Substitutions in a nanobody against a RelE/StbE family toxin

The target was a type II toxin-antitoxin mRNA interferase toxin of the RelE/StbE family, from unclassified Acidobacteriota: MQVRWTSAAAEDLESIANYLFEKTPESAARLIREIYNVPSTLKSFPKRGRVGKKEGTRELLMPSLPYVIVYQVMGDTVDTVHIVRILHSSQDWPR

The starting binder was a 125-residue nanobody: AVQLQASGGGFVQPGGSLRLSCAASGFAFIINSMGWFRQAPGKEREFVSAINMNSGSTYYADSVKGRFTISRDNSKNTVYLQMNSLRAEDTATYYCAASIDTDDYTSAESDYHYWGQGTQVTVSS

The site combined a target strand, Q2 to W5, with a helical surface including A10, A17, F21, I32 and Y36. The binder's CDR1 lay against the helices, while CDR3 met the strand and reached target A10 and Y36. Numbering is sequential along each chain, with no antibody scheme applied.

All structures were computed, so read every effect on binding as a prediction, not a measurement. Each candidate was built on, and compared with, the best design so far, called the template.

The binder with F29→D, N32→M, I100→W and D111→Y was expected to bind far less avidly than the template. It could not be placed reliably on the target. Putting a charge where F29 had touched target A29, I32 and R33 may have hurt, as may losing D111's salt bridge to target R4, but the four effects could not be separated.

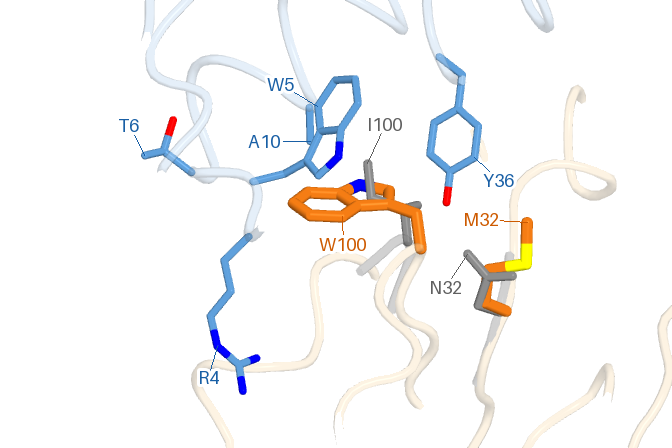
I100→W and N32→M, overlaid on the template's pose, with old side chains gray, new ones orange and target R4, W5, T6, A10 and Y36 blue. Each close-up shows one of several predicted models, with close polar atoms joined by dashes; the discussion ignores those that don't recur across predictions.

I30→M with H113→V gave a much worse predicted binder, with no dependable pose. I30 had rested against target Y36, while H113 had touched target A10 and hydrogen-bonded to the backbone of W5. Valine's side chain cannot make that bond, a plausible part of the loss.

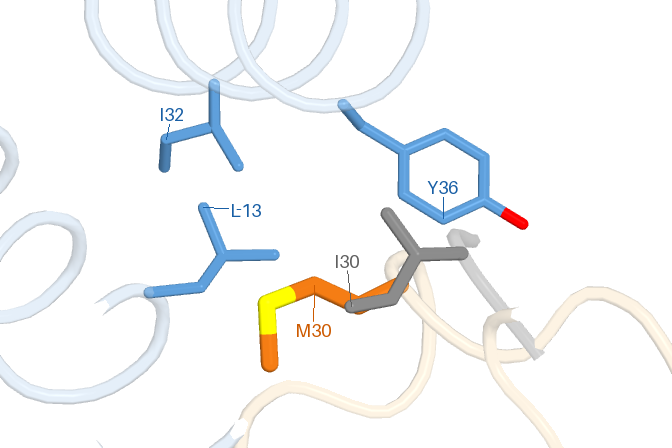
I30→M beside target L13, I32 and Y36.

With F29→M and D101→E, predicted binding was essentially unaffected, and the template stayed. Methionine kept position 29 hydrophobic, trading target R33 for F21. Glutamate kept the hydrogen bond to the target's W5 backbone and added packing on W5, but lost the salt bridge to R4. These exchanges may have balanced out.

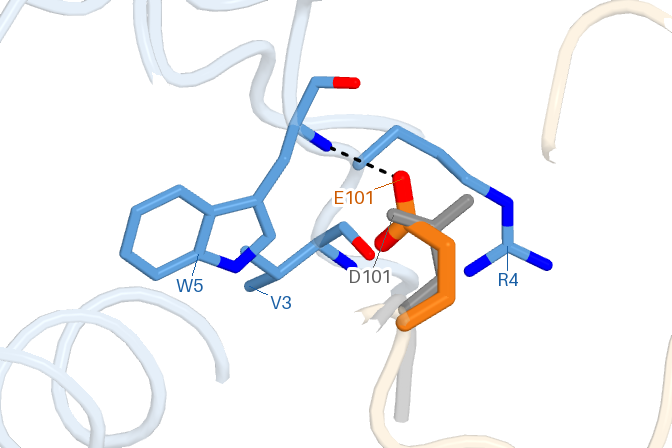
D101→E beside target V3, R4 and W5.

The modeled interaction between the target and the D101→W, D103→M variant suffered badly, and no reliable complex emerged. Both aspartates had formed salt bridges with target R4. The lost charges, the added bulk beside the strand, or both could have been responsible.

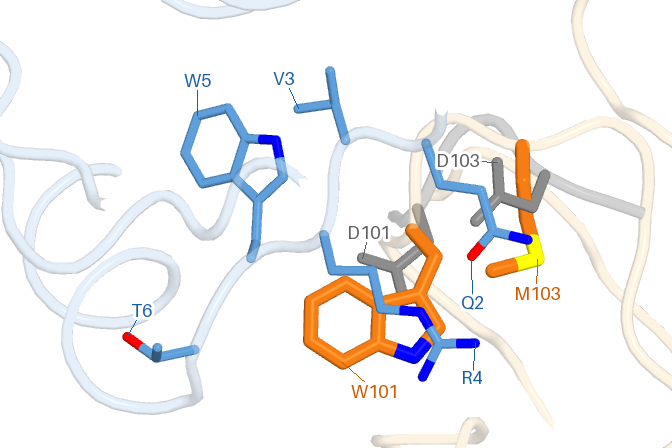
D101→W and D103→M along target Q2 to T6.

The D101→H variant probably bound better, according to the prediction, and became the template. Histidine gave up the salt bridge but still lay against target R4, kept the bond to the W5 backbone and added packing on W5. Binder T102 also gained a backbone-to-backbone hydrogen bond with target V3. Fit along the strand apparently mattered more here than negative charge.

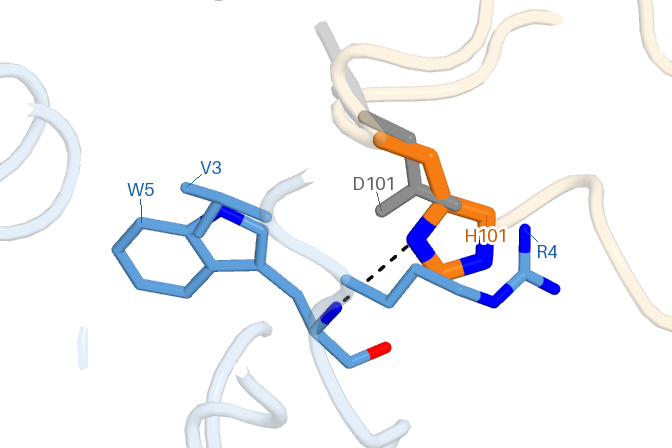
D101→H with target V3, R4 and W5.

Modeling suggested that, upon H113→N, the binder lost much of its affinity. Histidine had bonded to the target's W5 backbone and leaned on A10, whereas asparagine only grazed both. Asparagine can form hydrogen bonds, but it is shorter, so the reach and shape of the ring were probably what counted.

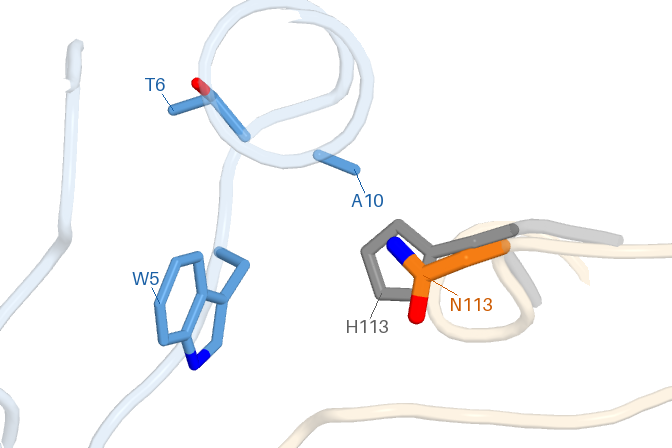
H113→N near target W5, T6 and A10.

The binder with H101→W was predicted to bind far less avidly than the template and had no convincing pose. Histidine had fitted against target R4 and W5 while bonding to the backbone. The larger indole probably could not do both in that space.

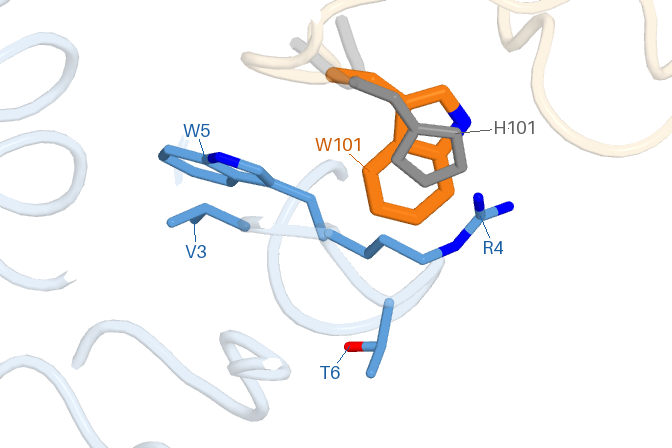
H101→W along target V3 to T6.

F29→R, I100→L, H101→Y and T102→N together made a much worse binder in the model, with its placement unresolved. Arginine brought positive charge to a largely nonpolar patch beside target R33, while the other substitutions altered consecutive CDR3 residues that had engaged target V3 to W5. No single one could be blamed.

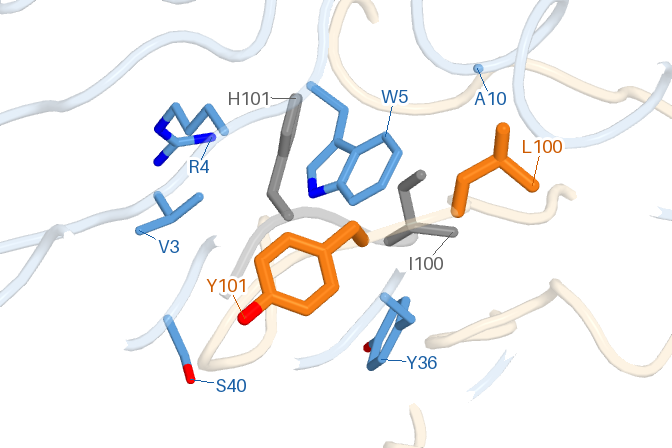
H101→Y and I100→L among target V3, R4, W5, A10, Y36 and S40.

As for F27→Y, D103→T, D104→N and H113→D, computed binding suffered heavily, leaving no trustworthy pose. F27 had contacted target A17, F21 and I32, where a hydroxyl might be unwelcome, and D103 had paired with target R4. The candidate also lacked H113, whose replacement alone had already been costly.

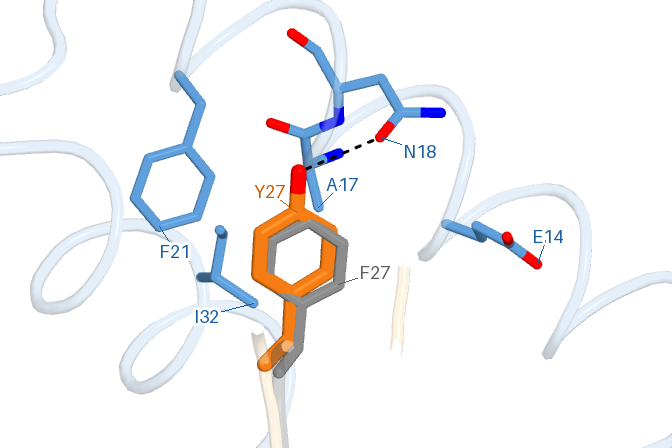
F27→Y among target E14, A17, N18, F21 and I32.

The predicted interaction between the target and the H101→V variant weakened sharply, and no binding geometry was well supported. Valine branches close to the backbone and has neither a polar group nor a ring to lay against target R4 and W5. Excess size was evidently not the only hazard at this position.

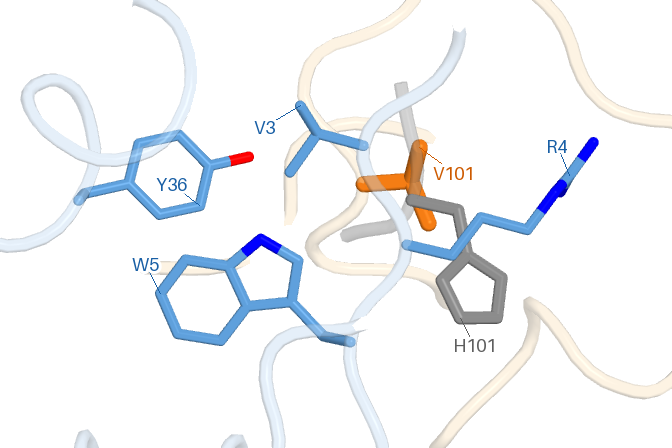
H101→V with target V3, R4, W5 and Y36.

The variant with I100→L and H101→N probably bound better, going by the model, and both substitutions entered the template. Leucine kept the contacts with target W5 and A10 and the backbone-mediated bond to Y36, and added packing against Y36. Asparagine preserved the bond to the target's W5 backbone, although it no longer packed on that residue. Leucine's different branching may have suited this hydrophobic patch, but neither substitution was tested alone.

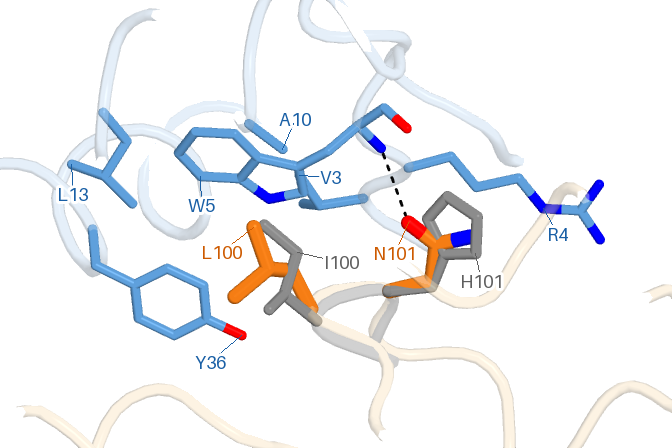
I100→L and H101→N among target V3, R4, W5, A10, L13 and Y36.

Modeling suggested that, upon L100→W and N101→Q, the binder lost a great deal of affinity. Its pose was too uncertain to interpret. Both side chains grew, so tryptophan may have crowded leucine's space among target W5, A10 and Y36, or glutamine may have overshot the backbone bond.

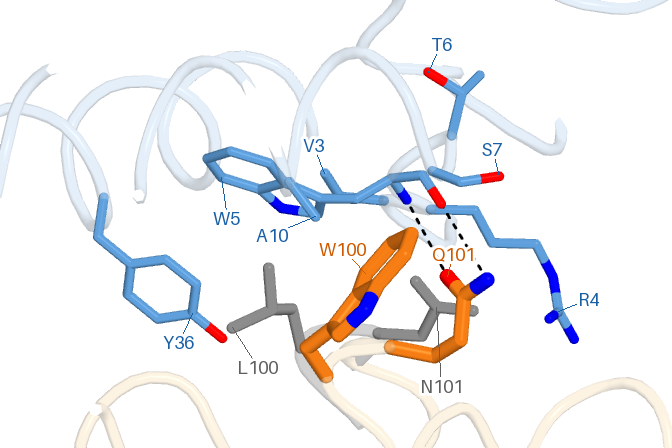
L100→W and N101→Q beside target V3 to S7, A10 and Y36.

The binder with D103→L and Y114→V was expected to bind less avidly than the template. L103 touched target Q2 and R4, but the salt bridge to R4 disappeared, as did hydrogen bonds from binder positions 103 and 102 to Q2. Y114 had only brushed target A10 and E14, and valine made no lasting contact, so the polar losses seemed the likelier cause.

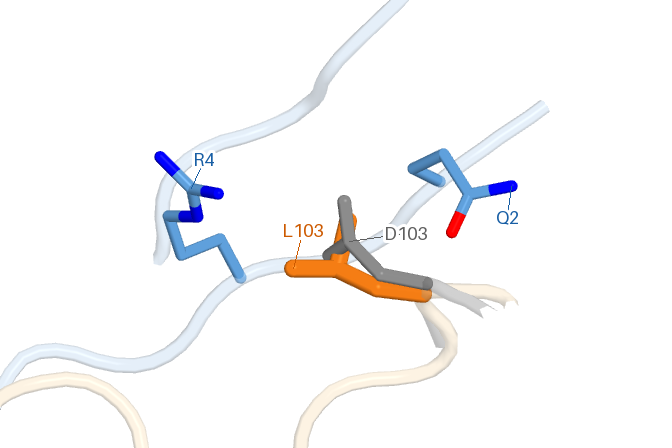
D103→L beside target Q2 and R4.

N32→P, N54→R, N101→H and T106→L yielded a better predicted binder, and all four were carried forward. Proline settled against target Y36, which asparagine had only skimmed in the template, and histidine restored packing on target W5. R54 in CDR2 came lightly against target Y36 and N37, as did L106 against R4. Binder I30 gained target I32 and R33, while binder F27 exchanged F21 for L13. Proline's rigidity may have helped seat CDR1, though the credit belonged to the group.

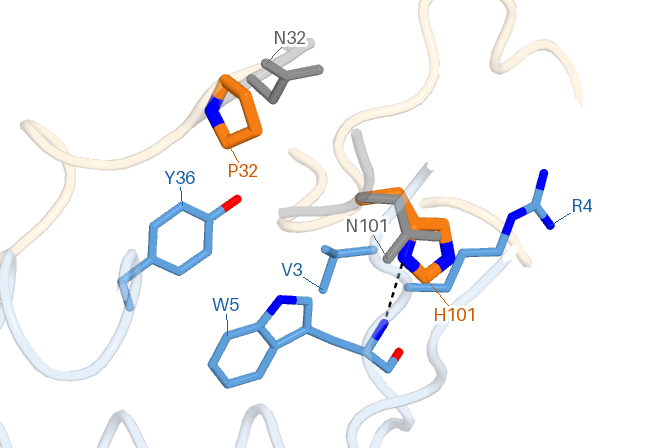
N101→H and N32→P with target V3, R4, W5 and Y36.

With P32→H, S55→G, H101→N and E109→D, predicted binding suffered severely, and no credible pose remained. Binder S55 and E109 had made no steady target contact, and asparagine at 101 had served in an earlier template. That cast suspicion on replacing the proline against target Y36, although indirect effects on loop shape remained possible.

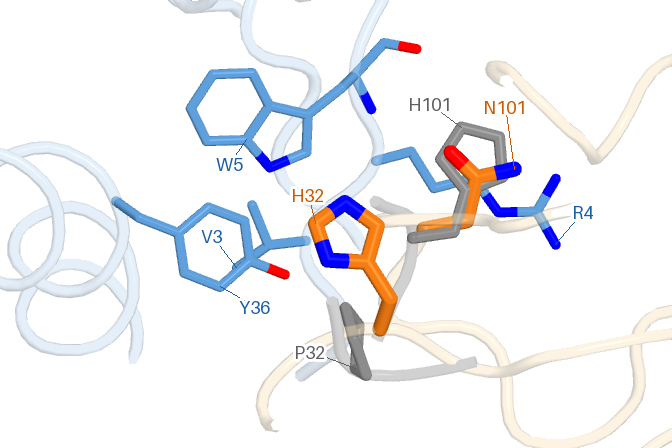
H101→N and P32→H, overlaid on the template's pose, with target V3, R4, W5 and Y36.

The computed interaction between the target and the variant with F29→L, P32→N, H101→S and S110→D deteriorated greatly. F29 had spanned target F21, A29, I32 and R33, but leucine scarcely reached R33. N32 only grazed target Y36, as D110 did S7. Serine kept the bond to the target's W5 backbone without packing on R4 or W5, and binder A1 lost target E14 and N18. Thinner packing across the site was a likely explanation.

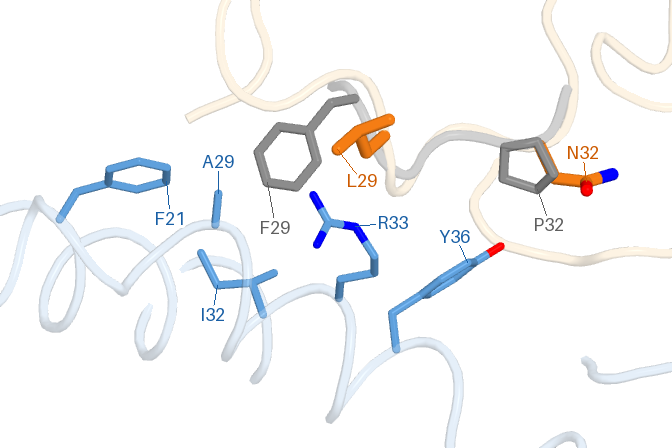
F29→L and P32→N against target F21, A29, I32, R33 and Y36.

The R54→W variant probably bound worse, by the prediction. Tryptophan packed against target Y36, which arginine had only brushed, and binder H101 gained a hydrogen bond to target R4, while binder I30 lost target I32. These mixed changes did not clearly explain the decline.

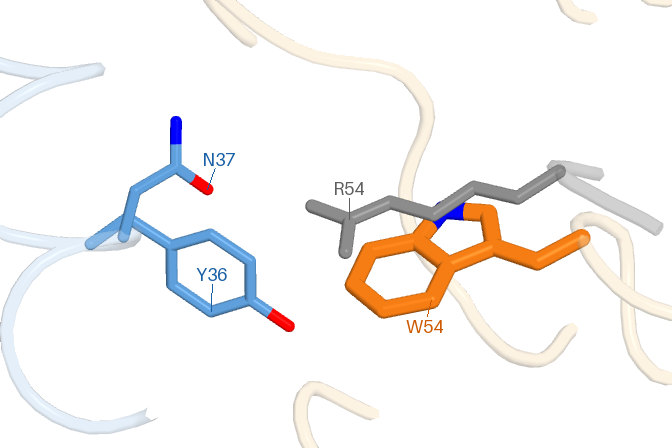
R54→W beside target Y36 and N37.

Modeling suggested that, upon L100→F, the binder lost affinity. Phenylalanine touched the same target residues, W5, A10, L13 and Y36, and retained the backbone-mediated bond. Target E14 gained a hydrogen bond from binder Y114 and lost contact with binder A1. The contacts offered no clear cause, though the rigid ring may have fitted less comfortably.

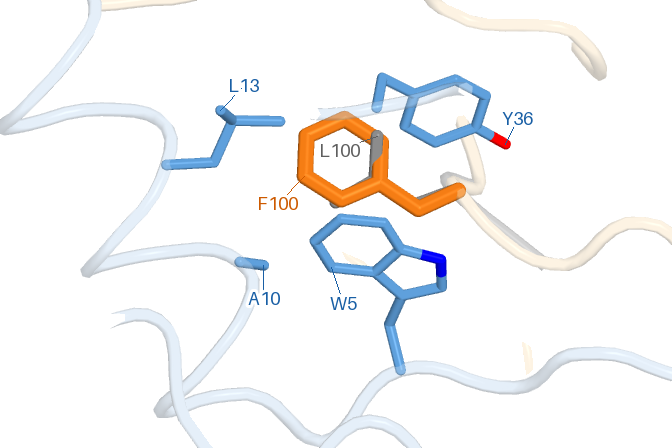
L100→F among target W5, A10, L13 and Y36.

The best design overall carried N32→P, N54→R, I100→L, D101→H and T106→L. It had a confidently modeled interface and was predicted to bind far better than the start.

Its sequence was: AVQLQASGGGFVQPGGSLRLSCAASGFAFIIPSMGWFRQAPGKEREFVSAINMRSGSTYYADSVKGRFTISRDNSKNTVYLQMNSLRAEDTATYYCAASLHTDDYLSAESDYHYWGQGTQVTVSS

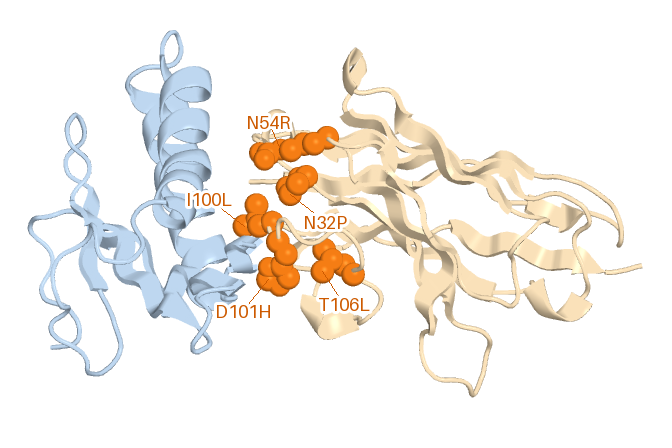
The whole final complex, with the target pale blue, the binder pale orange and side chains that differ from the start as orange spheres.

Against this target, the predictions favored hydrophobic cover over the helices. Binder F27, F29 and I30 supplied it across target L13, A17, F21 and I32, with P32 against target Y36. Binder position 100 suited a medium aliphatic side chain, with leucine preferred to phenylalanine.

Along the target strand, the predictions favored well-placed polar groups. Histidines at binder positions 101 and 113 combined packing with hydrogen bonds to the W5 backbone, and asparagine was workable at 101 in one setting but costly at 113. Binder T102 paired with the backbone of target V3, while binder D103 and D111 supplied negative charge for target R4.

The changes to avoid, on these predictions, were tryptophan or valine at 101, aromatic bulk at 100, tryptophan at 54 and replacement of H113. With less certainty, because they came only in combinations, the same applied to charged or smaller residues at 29 and to losing the proline at 32 or the acid at 103.